Student: The target is an IrrE N-terminal-like domain-containing protein from unclassified Candidatus Gastranaerophilales: MTQNFAQVRDRYVHSIPVDVVSLANDLGIEVYEKEFENKSISGYISHDNNGYFICVNKKHPATRKQFTIAHEIGHFVRHRELLDNGSLLPTLYKIGDGINVCIPRADFMSPEYRRLESEANRFAADLLMPQAEFIQKANECEDLTELAKAFKVSVGAASIRANNLGIEIF
The starting design is a 69-residue minibinder: QSLRELLGLGGSNMPPETEREMEVNILKFIPYLKRLLEKAIESGDPADWKKFFKSLDVFIILITEYADN

Predicted complex (target, then binder):
């Protein structure tokens, strides 16, 4: 019987950077890195006879890979029914590393699918940058770059999180 | 009118909510940098100049990420 997400999450979010690979494994999700012919693919979550697995783009920077894993865990937690019936599309990112978010292909995605991707992005930010730990670390850091490095996220992702939490840091 | 349009940048692949959030953060940096520059000019202290340039480096990273989205 798989432990629920809240119990699993609580084992990881107090040690930053959050070990999202081990977190996924404890949810019963295997994590693989692979080379994608389409460089815009950041990753996906799927399942087969052996269970659930996440594939991430081997060529992407470490911060993007971490965010992708957290994003796909978000689909596992929030969008399980769509995952199980094969209705989730692969996650696509712009190749640039600056934002560390999933960027939907607006040309090919319905408004509902864009909402699902936005939910998974917010889930990933909350998982990687837990509120209590982020506030505490921000009080210890001199600038955004130091804060972003502590959580293994982009400067852009850390800045968005700080703004959302009402933290002034430059 | 968006910051992207003002900067003469091409279209964005960022989700609109994410782009607005980045824009807000970039714009908050500007008055902060202005205060640091004014202090460094007035004091002439090398430490104040070092702080200004370090903060400018962070701003450049942030705007580069915004532009590259």
């Amino acid at each position: 019987m798989t432990q629920n997400f809240a119990q699993v999450r609580d084992r990881y979010v107090h040690s930053i950077p959050v070990d999202v690979v081990s977190l996924a494994n404890d949810l019963g999700i295997e994590v693989y890195e692979k080379e994608f012919e389409n460089k815009s693919i950041s990753g996906y979550i799927s399942h087969d006879n052996n269970g659930y697995f996440i594939c991430v783009n081997k060529k992407h920077p470490a911060t993007r890979k971490q965010f992708t894993i957290a994003h796909e865990i978000g689909h596992f937690v929030r969008h399980r029914e769509l995952l199980d019936n094969g209705s989730l599309l692969p996650t696509l990112y712009k190749i640039g590393d600056g934002i560390n978010v999933c960027i939907p292909r607006a040309d090919f995605m319905s408004p509902e699918y864009r909402r699902l991707e936005s939910e998974a992005n917010r889930f990933a930010a909350d998982l990687l940058m837990p509120q209590a730990e982020f506030i505490q670390k921000a009080n210890e850091c001199e600038d955004l770059t130091e804060l972003a490095k502590a959580f293994k996220v982009s400067v852009g992702a850390a800045s968005i999180r700080a703004n959302n939490l009402g933290i002034e840091i430059f | 009118q968006s910051l992207r349009e003002l900067l003469g940048l091409g279209g964005s692949n960022m989700p609109p909510e994410t782009e607005r959030e980045m824009e807000v953060n970039i714009l908050k940096f500007i008055p902060y940098l202005k205060r640091l520059l004014e202090k460094a000019i007035e004091s002439g202290d090398p430490a104040d100049w070092k702080k200004f340039f370090k903060s400018l480096d962070v701003f450049i990273i942030l705007i580069t990420e915004y532009a590259d989205n």
Where do they meet?

Tutor: Mainly at the target helix carrying Val155, Gly156, Ser159, Ile160, Asn163 and Asn164, which the binder's second and third helices lie against. They also reach target Asp143, Leu144 and Phe170. All structures and outcomes here are computed predictions, untested by experiment.

Student: What does N13P+E17Q+E21S do?

Tutor: Predicted affinity decreases. Binder Gln17 gains a hydrogen bond to target Ser118, while Pro13 gives up only faint loop contacts. Binder Ser21 still meets target Ile160 but seems too short for glutamate's hydrogen bond to Asn164. The pose also shifts, and no single mutation can be blamed.

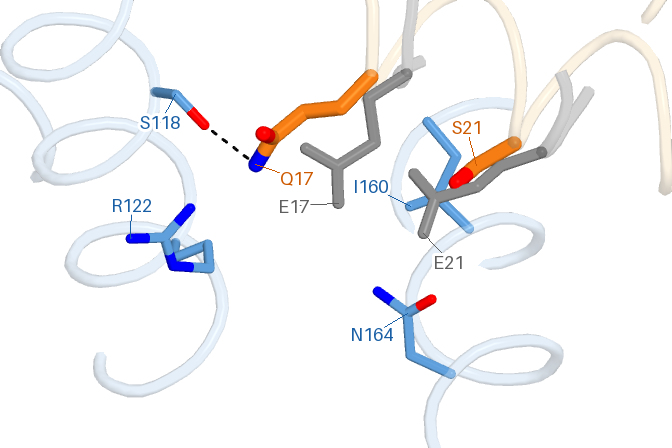
E21S and E17Q near target Ser118, Arg122, Ile160 and Asn164, with old side chains gray, new ones orange and target residues blue. Each close-up shows one of several predicted models, with close polar atoms joined by dashes; the discussion ignores those that don't recur across predictions.

Student: And M22I+E23K?

Tutor: Predicted affinity decreases here too. Binder Met22 lies across target Gly156 and Ile160, whereas Ile22 keeps only Ile160 and the binder moves. Flexible methionine may reach the exposed backbone at glycine better than branched isoleucine. Binder position 23 has no lasting contact either way.

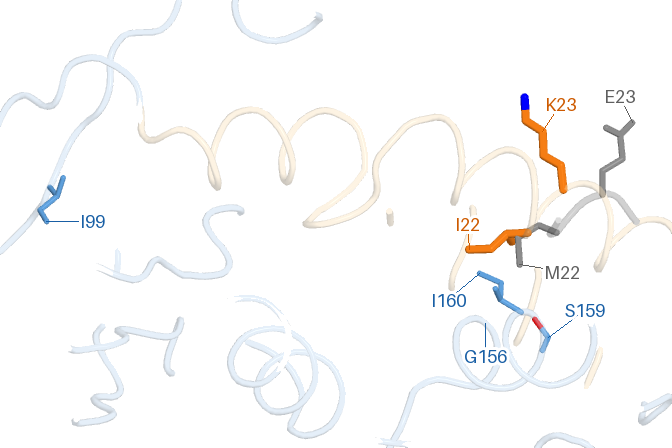
M22I+E23K near target Ile99, Gly156, Ser159 and Ile160.

Student: What about K50A?

Tutor: Predicted affinity is essentially unchanged. Neither lysine nor alanine at this spot in the binder's third helix engages the target. The starting design remains the running best.

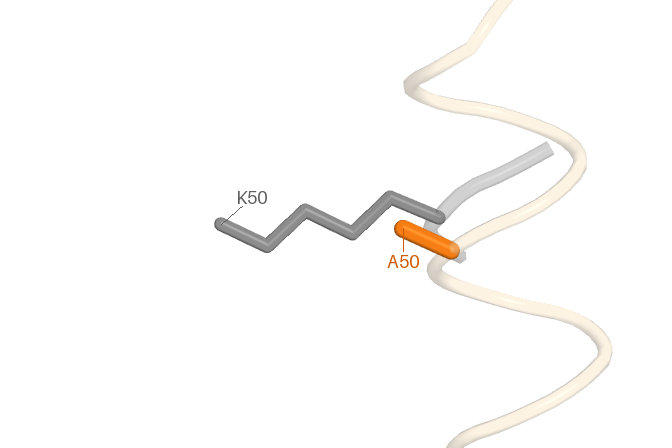
K50A, with no target residue close enough to draw.

Student: How does K54P+V58M+L62V fare?

Tutor: Predicted affinity decreases sharply, and the binder can no longer be placed reliably. Previously, binder Lys54 formed a salt bridge with target Asp143, Val58 rested on target Asp143 and Leu144, and Leu62 on target Val155. Proline lacks the backbone hydrogen a helix needs and may disrupt the third helix, though the other mutations could contribute.

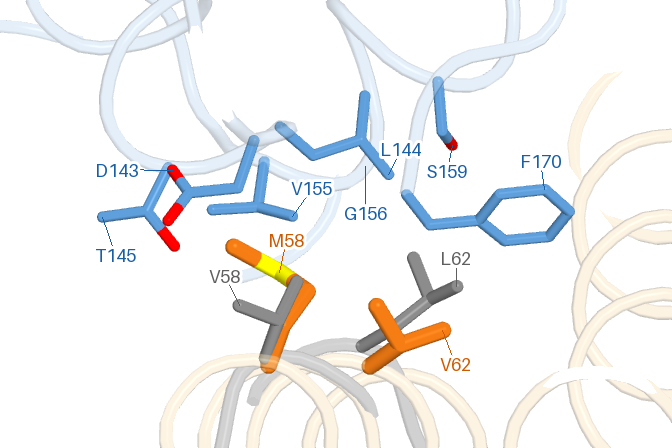
V58M and L62V laid onto the earlier pose, near target Asp143, Leu144 and Val155.

Student: What happens with F29Y+E65Q?

Tutor: Predicted affinity decreases. The ring at binder position 29 moves from target Phe170 to Ile169. Binder Glu65 hydrogen-bonds to the backbone of target Val155 and Gly156, while Gln65 keeps Gly156 but trades Val155 for Gly98. A carboxylate plausibly suits the backbone amides at the start of that helix, but either mutation could be responsible.

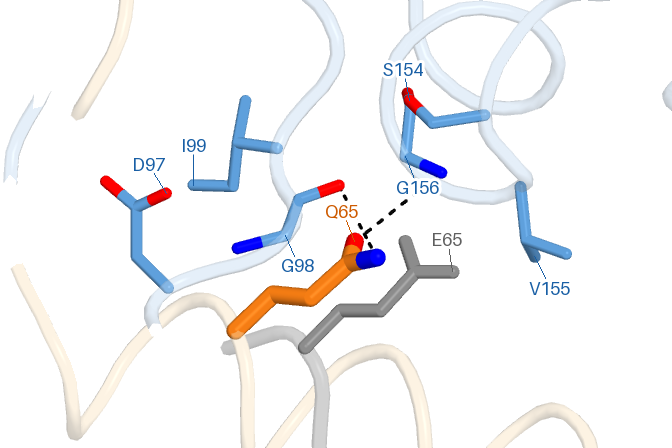
E65Q among target Gly98, Ile99, Val155 and Gly156.

Student: And N25Q?

Tutor: Predicted affinity increases, making this variant the running best. In the binder's second helix, Gln25 gives up asparagine's hydrogen bond to the backbone of target Ser159 but keeps the one to its side chain. It now also nestles against target Ile160 and Asn163, so the extra methylene probably helps by extending the packing.

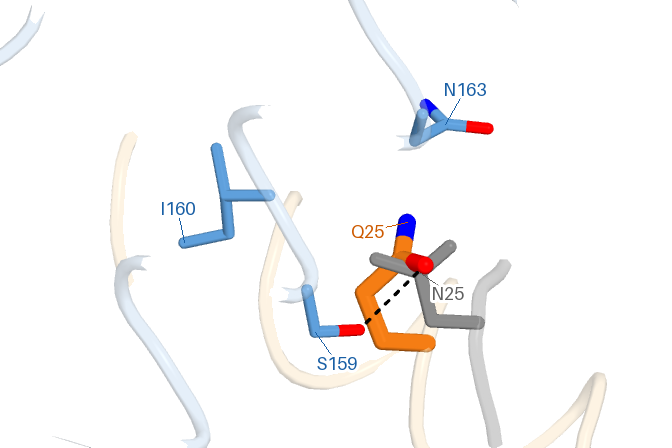
N25Q beside target Ser159, Ile160 and Asn163.

Student: What does Y32L do to that design?

Tutor: Its predicted affinity decreases, despite new hydrogen bonds from binder Asn13 and Thr18 to target Ser40 and Asn121. Both tyrosine and leucine touch target Phe170, but a broad aromatic ring may be the better partner.

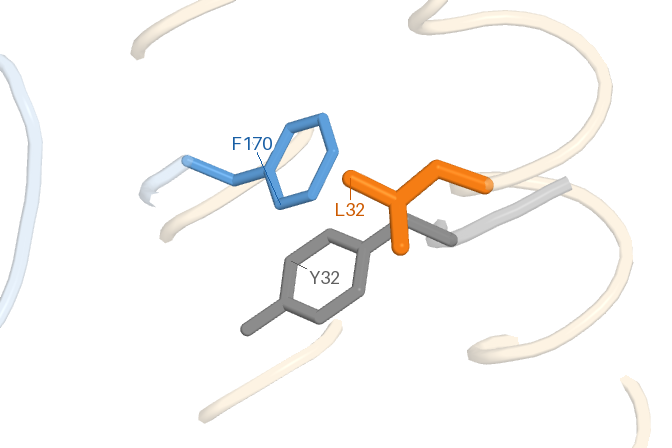
Y32L beside target Phe170.

Student: How about E17D+Q25E?

Tutor: Predicted affinity stays about level, so neither mutation is kept. Binder Asp17 only grazes target Ser118, as glutamate does. Binder Glu25 reproduces glutamine's contacts with target Ser159, Ile160 and Asn163, suggesting that length and hydrogen bonding matter more there than neutrality.

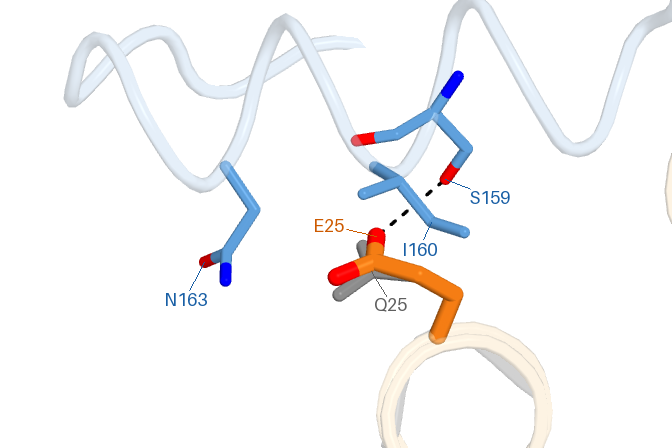
Q25E beside target Ser159, Ile160 and Asn163.

Student: And P15D+E21Q?

Tutor: Predicted affinity increases, and both mutations join the running best. In the binder's loop, Pro15 only brushes target Asn121, whereas Asp15 hydrogen-bonds to both Ser118 and Asn121. Binder Glu21 by now contacts only target Ile160; Gln21 keeps that and restores a hydrogen bond to Asn164. Either site could account for the gain.

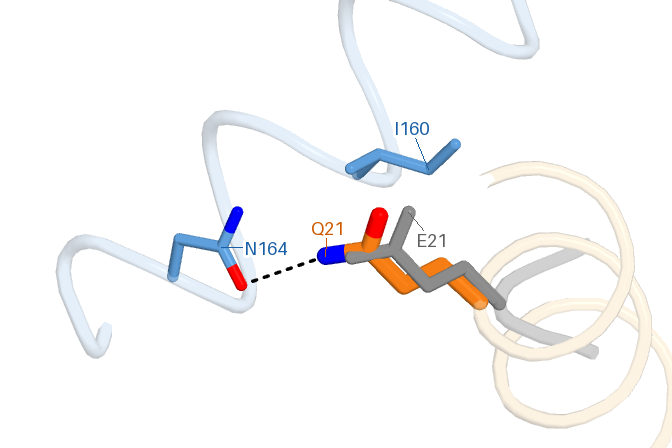
E21Q beside target Ile160 and Asn164.

Student: What comes of D15E+P31A+V58I?

Tutor: Another increase in predicted affinity, and all three are carried forward. Binder Glu15 exchanges aspartate's hydrogen bonds for packing along target Glu117 and Ser118. Binder Ile58 leans on target Asp143, where Val58 had been touching Leu144. Binder Ala31 makes no regular contact, but replacing proline may steady the second helix. Their contributions cannot be separated.

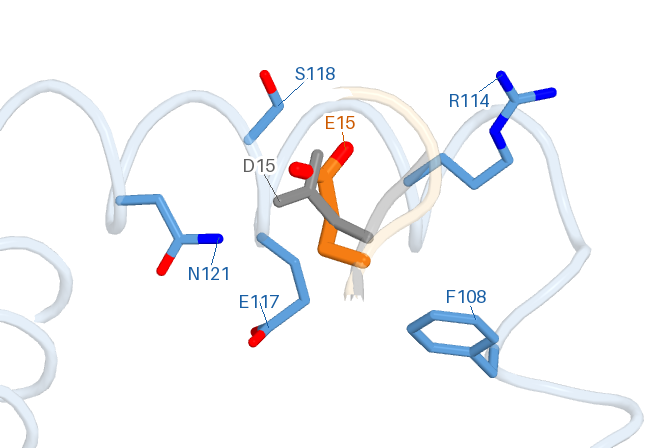
D15E near target Arg114, Glu117, Ser118 and Asn121.

Student: What about E15K+K28V?

Tutor: Predicted affinity decreases steeply. Binder Lys15 only skims target Glu117 and Asn121, and its neighbor Pro16 loses contact with target Arg114, perhaps because lysine and arginine repel. Binder Val28 reaches target Phe170, but its side chain cannot replace lysine's hydrogen bond to Asn163.

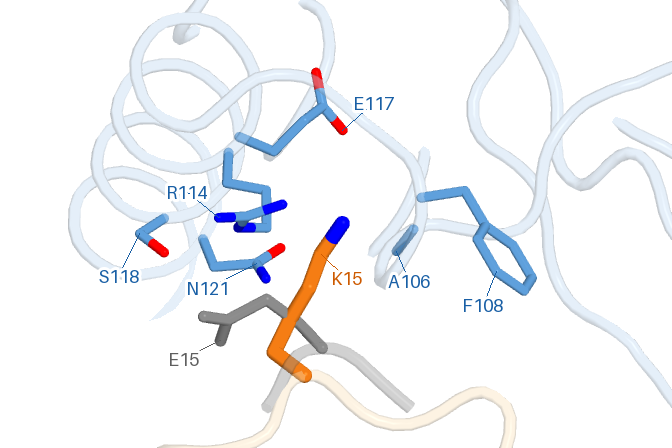
E15K near target Arg114, Glu117, Ser118 and Asn121.

Student: And Q21R+Q25K+E65Q?

Tutor: There is a large decrease in predicted affinity, with no dependable pose to inspect. In the running best, binder Gln21 and Gln25 sit against target Ile160, and Glu65 grips the target backbone. Two long cations may fit that uncharged patch poorly, and the carboxylate is gone too, but no new contacts can confirm this.

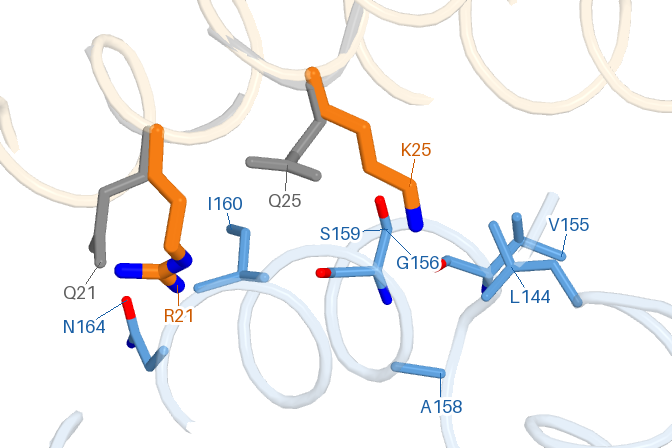
Q25K and Q21R laid onto the earlier pose, near target Ser159, Ile160 and Asn164.

Student: How does P16F+K28R+K51E do?

Tutor: Predicted affinity decreases greatly. Binder Phe16 still meets target Arg114, Arg28 retains the hydrogen bond to target Asn163, and position 51 stays unengaged. The pose shifts and binder Glu15 leaves target Ser118, but the contacts do not really explain so large a loss.

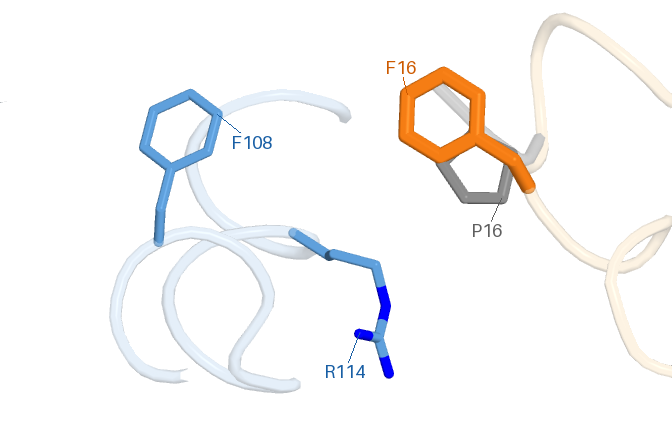
P16F beside target Phe108 and Arg114.

Student: What about K28A+Y32H+E65D?

Tutor: Again predicted affinity decreases sharply. Binder His32 stays on target Phe170, but Ala28 loses the hydrogen bond to target Asn163. Binder Asp65 keeps the negative charge yet loses the backbone bonds to target Val155 and Gly156, probably because it is one methylene too short.

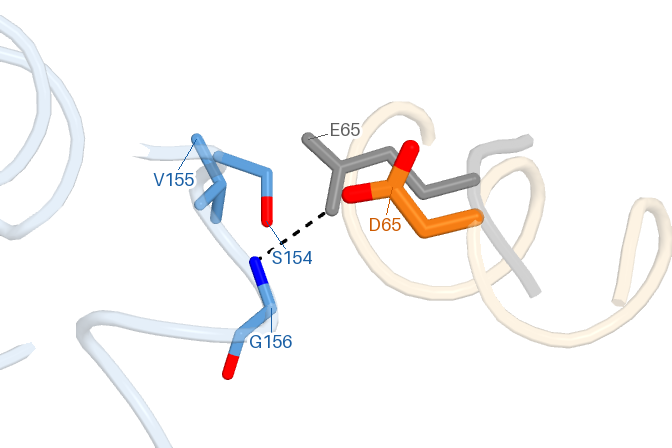
E65D beside target Ser154, Val155 and Gly156.

Student: And R20A?

Tutor: Predicted affinity holds roughly steady, and the running best stands. Neither arginine nor alanine at this position in the binder's second helix has a persistent partner on the target.

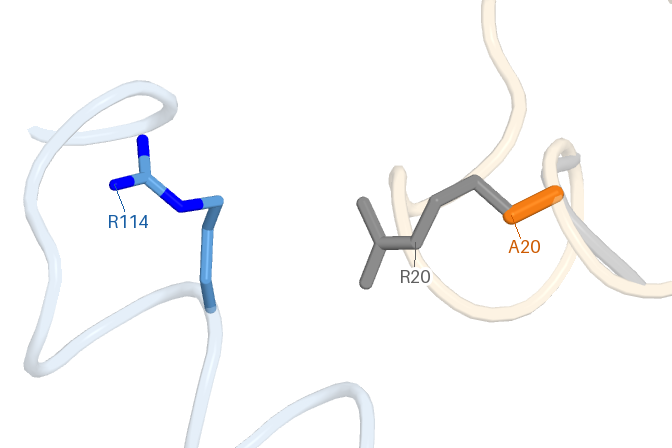
R20A near target Arg114.

Student: What does I61M+E65R do?

Tutor: It brings a large decrease in predicted affinity. Binder Met61 loses isoleucine's packing against target Val155 and scarcely reaches Thr145. Binder Arg65 abandons the backbone hydrogen bonds, forming a salt bridge with target Asp97 but approaching the like-charged target Arg64. That bridge apparently cannot offset the other changes.

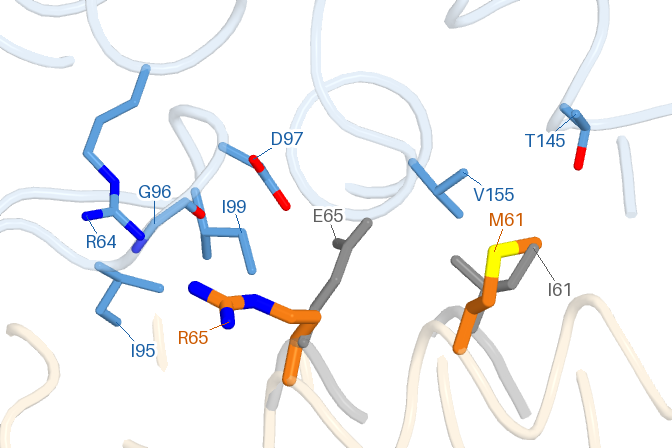
I61M+E65R near target Arg64, Asp97, Thr145 and Val155.

Student: How about S12D+Q25I+Y32F?

Tutor: Predicted affinity decreases. Binder Ile25 preserves the packing but cannot hydrogen-bond to target Ser159, a plausible cost. Binder Phe32 remains on target Phe170, and Asp12 loses a marginal contact with target Arg105. The binder also moves, drawing its Met22 off target Gly156.

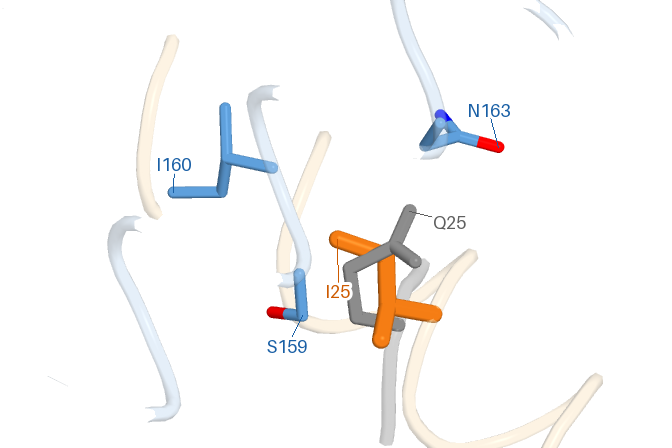
Q25I beside target Ser159, Ile160 and Asn163.

Student: And Q21F?

Tutor: Predicted affinity decreases steeply from this one mutation. Binder Phe21 still touches target Ile160, but the pose changes and binder Gln25 loses its own contact there. The ring may be too bulky to share that surface, and a new hydrogen bond from binder Glu15 to target Ser118 does not compensate.

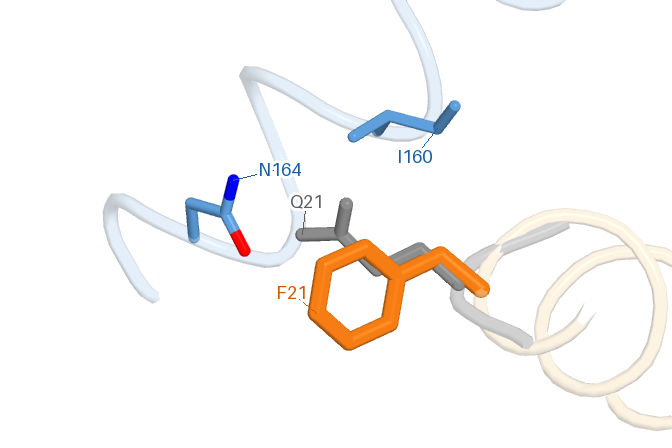
Q21F beside target Ile160 and Asn164.

Student: What happens with E15Q+E17K?

Tutor: Predicted affinity decreases. In a shifted pose, binder Gln15 keeps target Glu117 but loses Ser118. Binder Lys17, replacing a glutamate that hardly meets the target, lands near the positive target Arg122. This arginine-bearing target helix seems to prefer acidic partners.

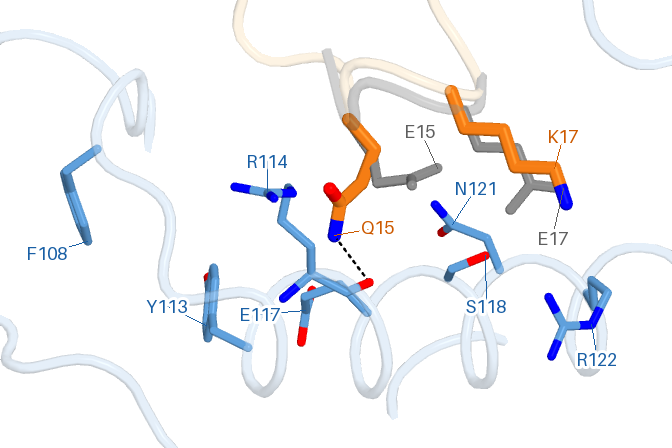
E15Q+E17K near target Arg114, Glu117, Ser118 and Arg122.

Student: Which design is best overall?

Tutor: The one carrying P15E+E21Q+N25Q+P31A+V58I, with a confidently modelled interface and a large increase in predicted affinity over the start: QSLRELLGLGGSNMEPETERQMEVQILKFIAYLKRLLEKAIESGDPADWKKFFKSLDIFIILITEYADN

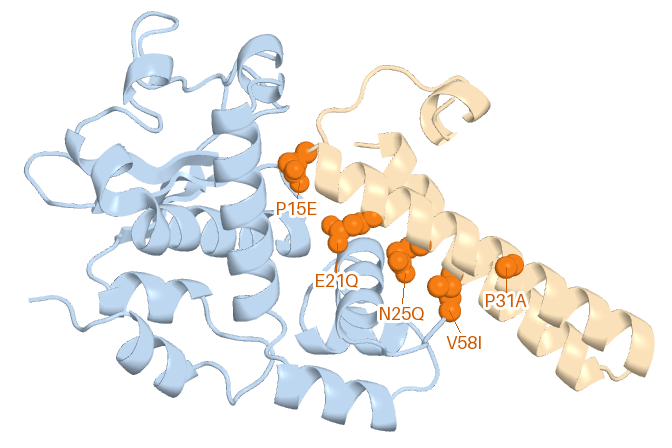
The final complex, with the target pale blue, the binder pale orange and side chains that differ from the start as orange spheres.

Student: So what does this target want from a binder?

Tutor: The predictions favor a close fit along the target helix from Val155 to Asn164. At its start, they favor binder Glu65 reaching the backbone, with hydrophobic Ile61 and Leu62 against target Val155. Farther along, they favor flexible binder Met22 over target Gly156, a medium-sized polar residue such as Gln21 on target Ile160, glutamine or glutamate at binder position 25 for target Ser159, and binder Lys28 for target Asn163.

Around that core, the favored design has aromatic Phe29 and Tyr32 on target Phe170, Lys54 pairing with target Glu142 and Asp143, Ile58 alongside it, and an acidic residue at position 15 near target Ser118. Binder positions 20 and 50 tolerate alanine.

The predictions argue directly against phenylalanine at binder position 21 and leucine at 32. Less certainly, because those mutations come in groups, they disfavor replacing binder Glu65, putting lysine at 15 or 17, and placing proline inside the contacting helices.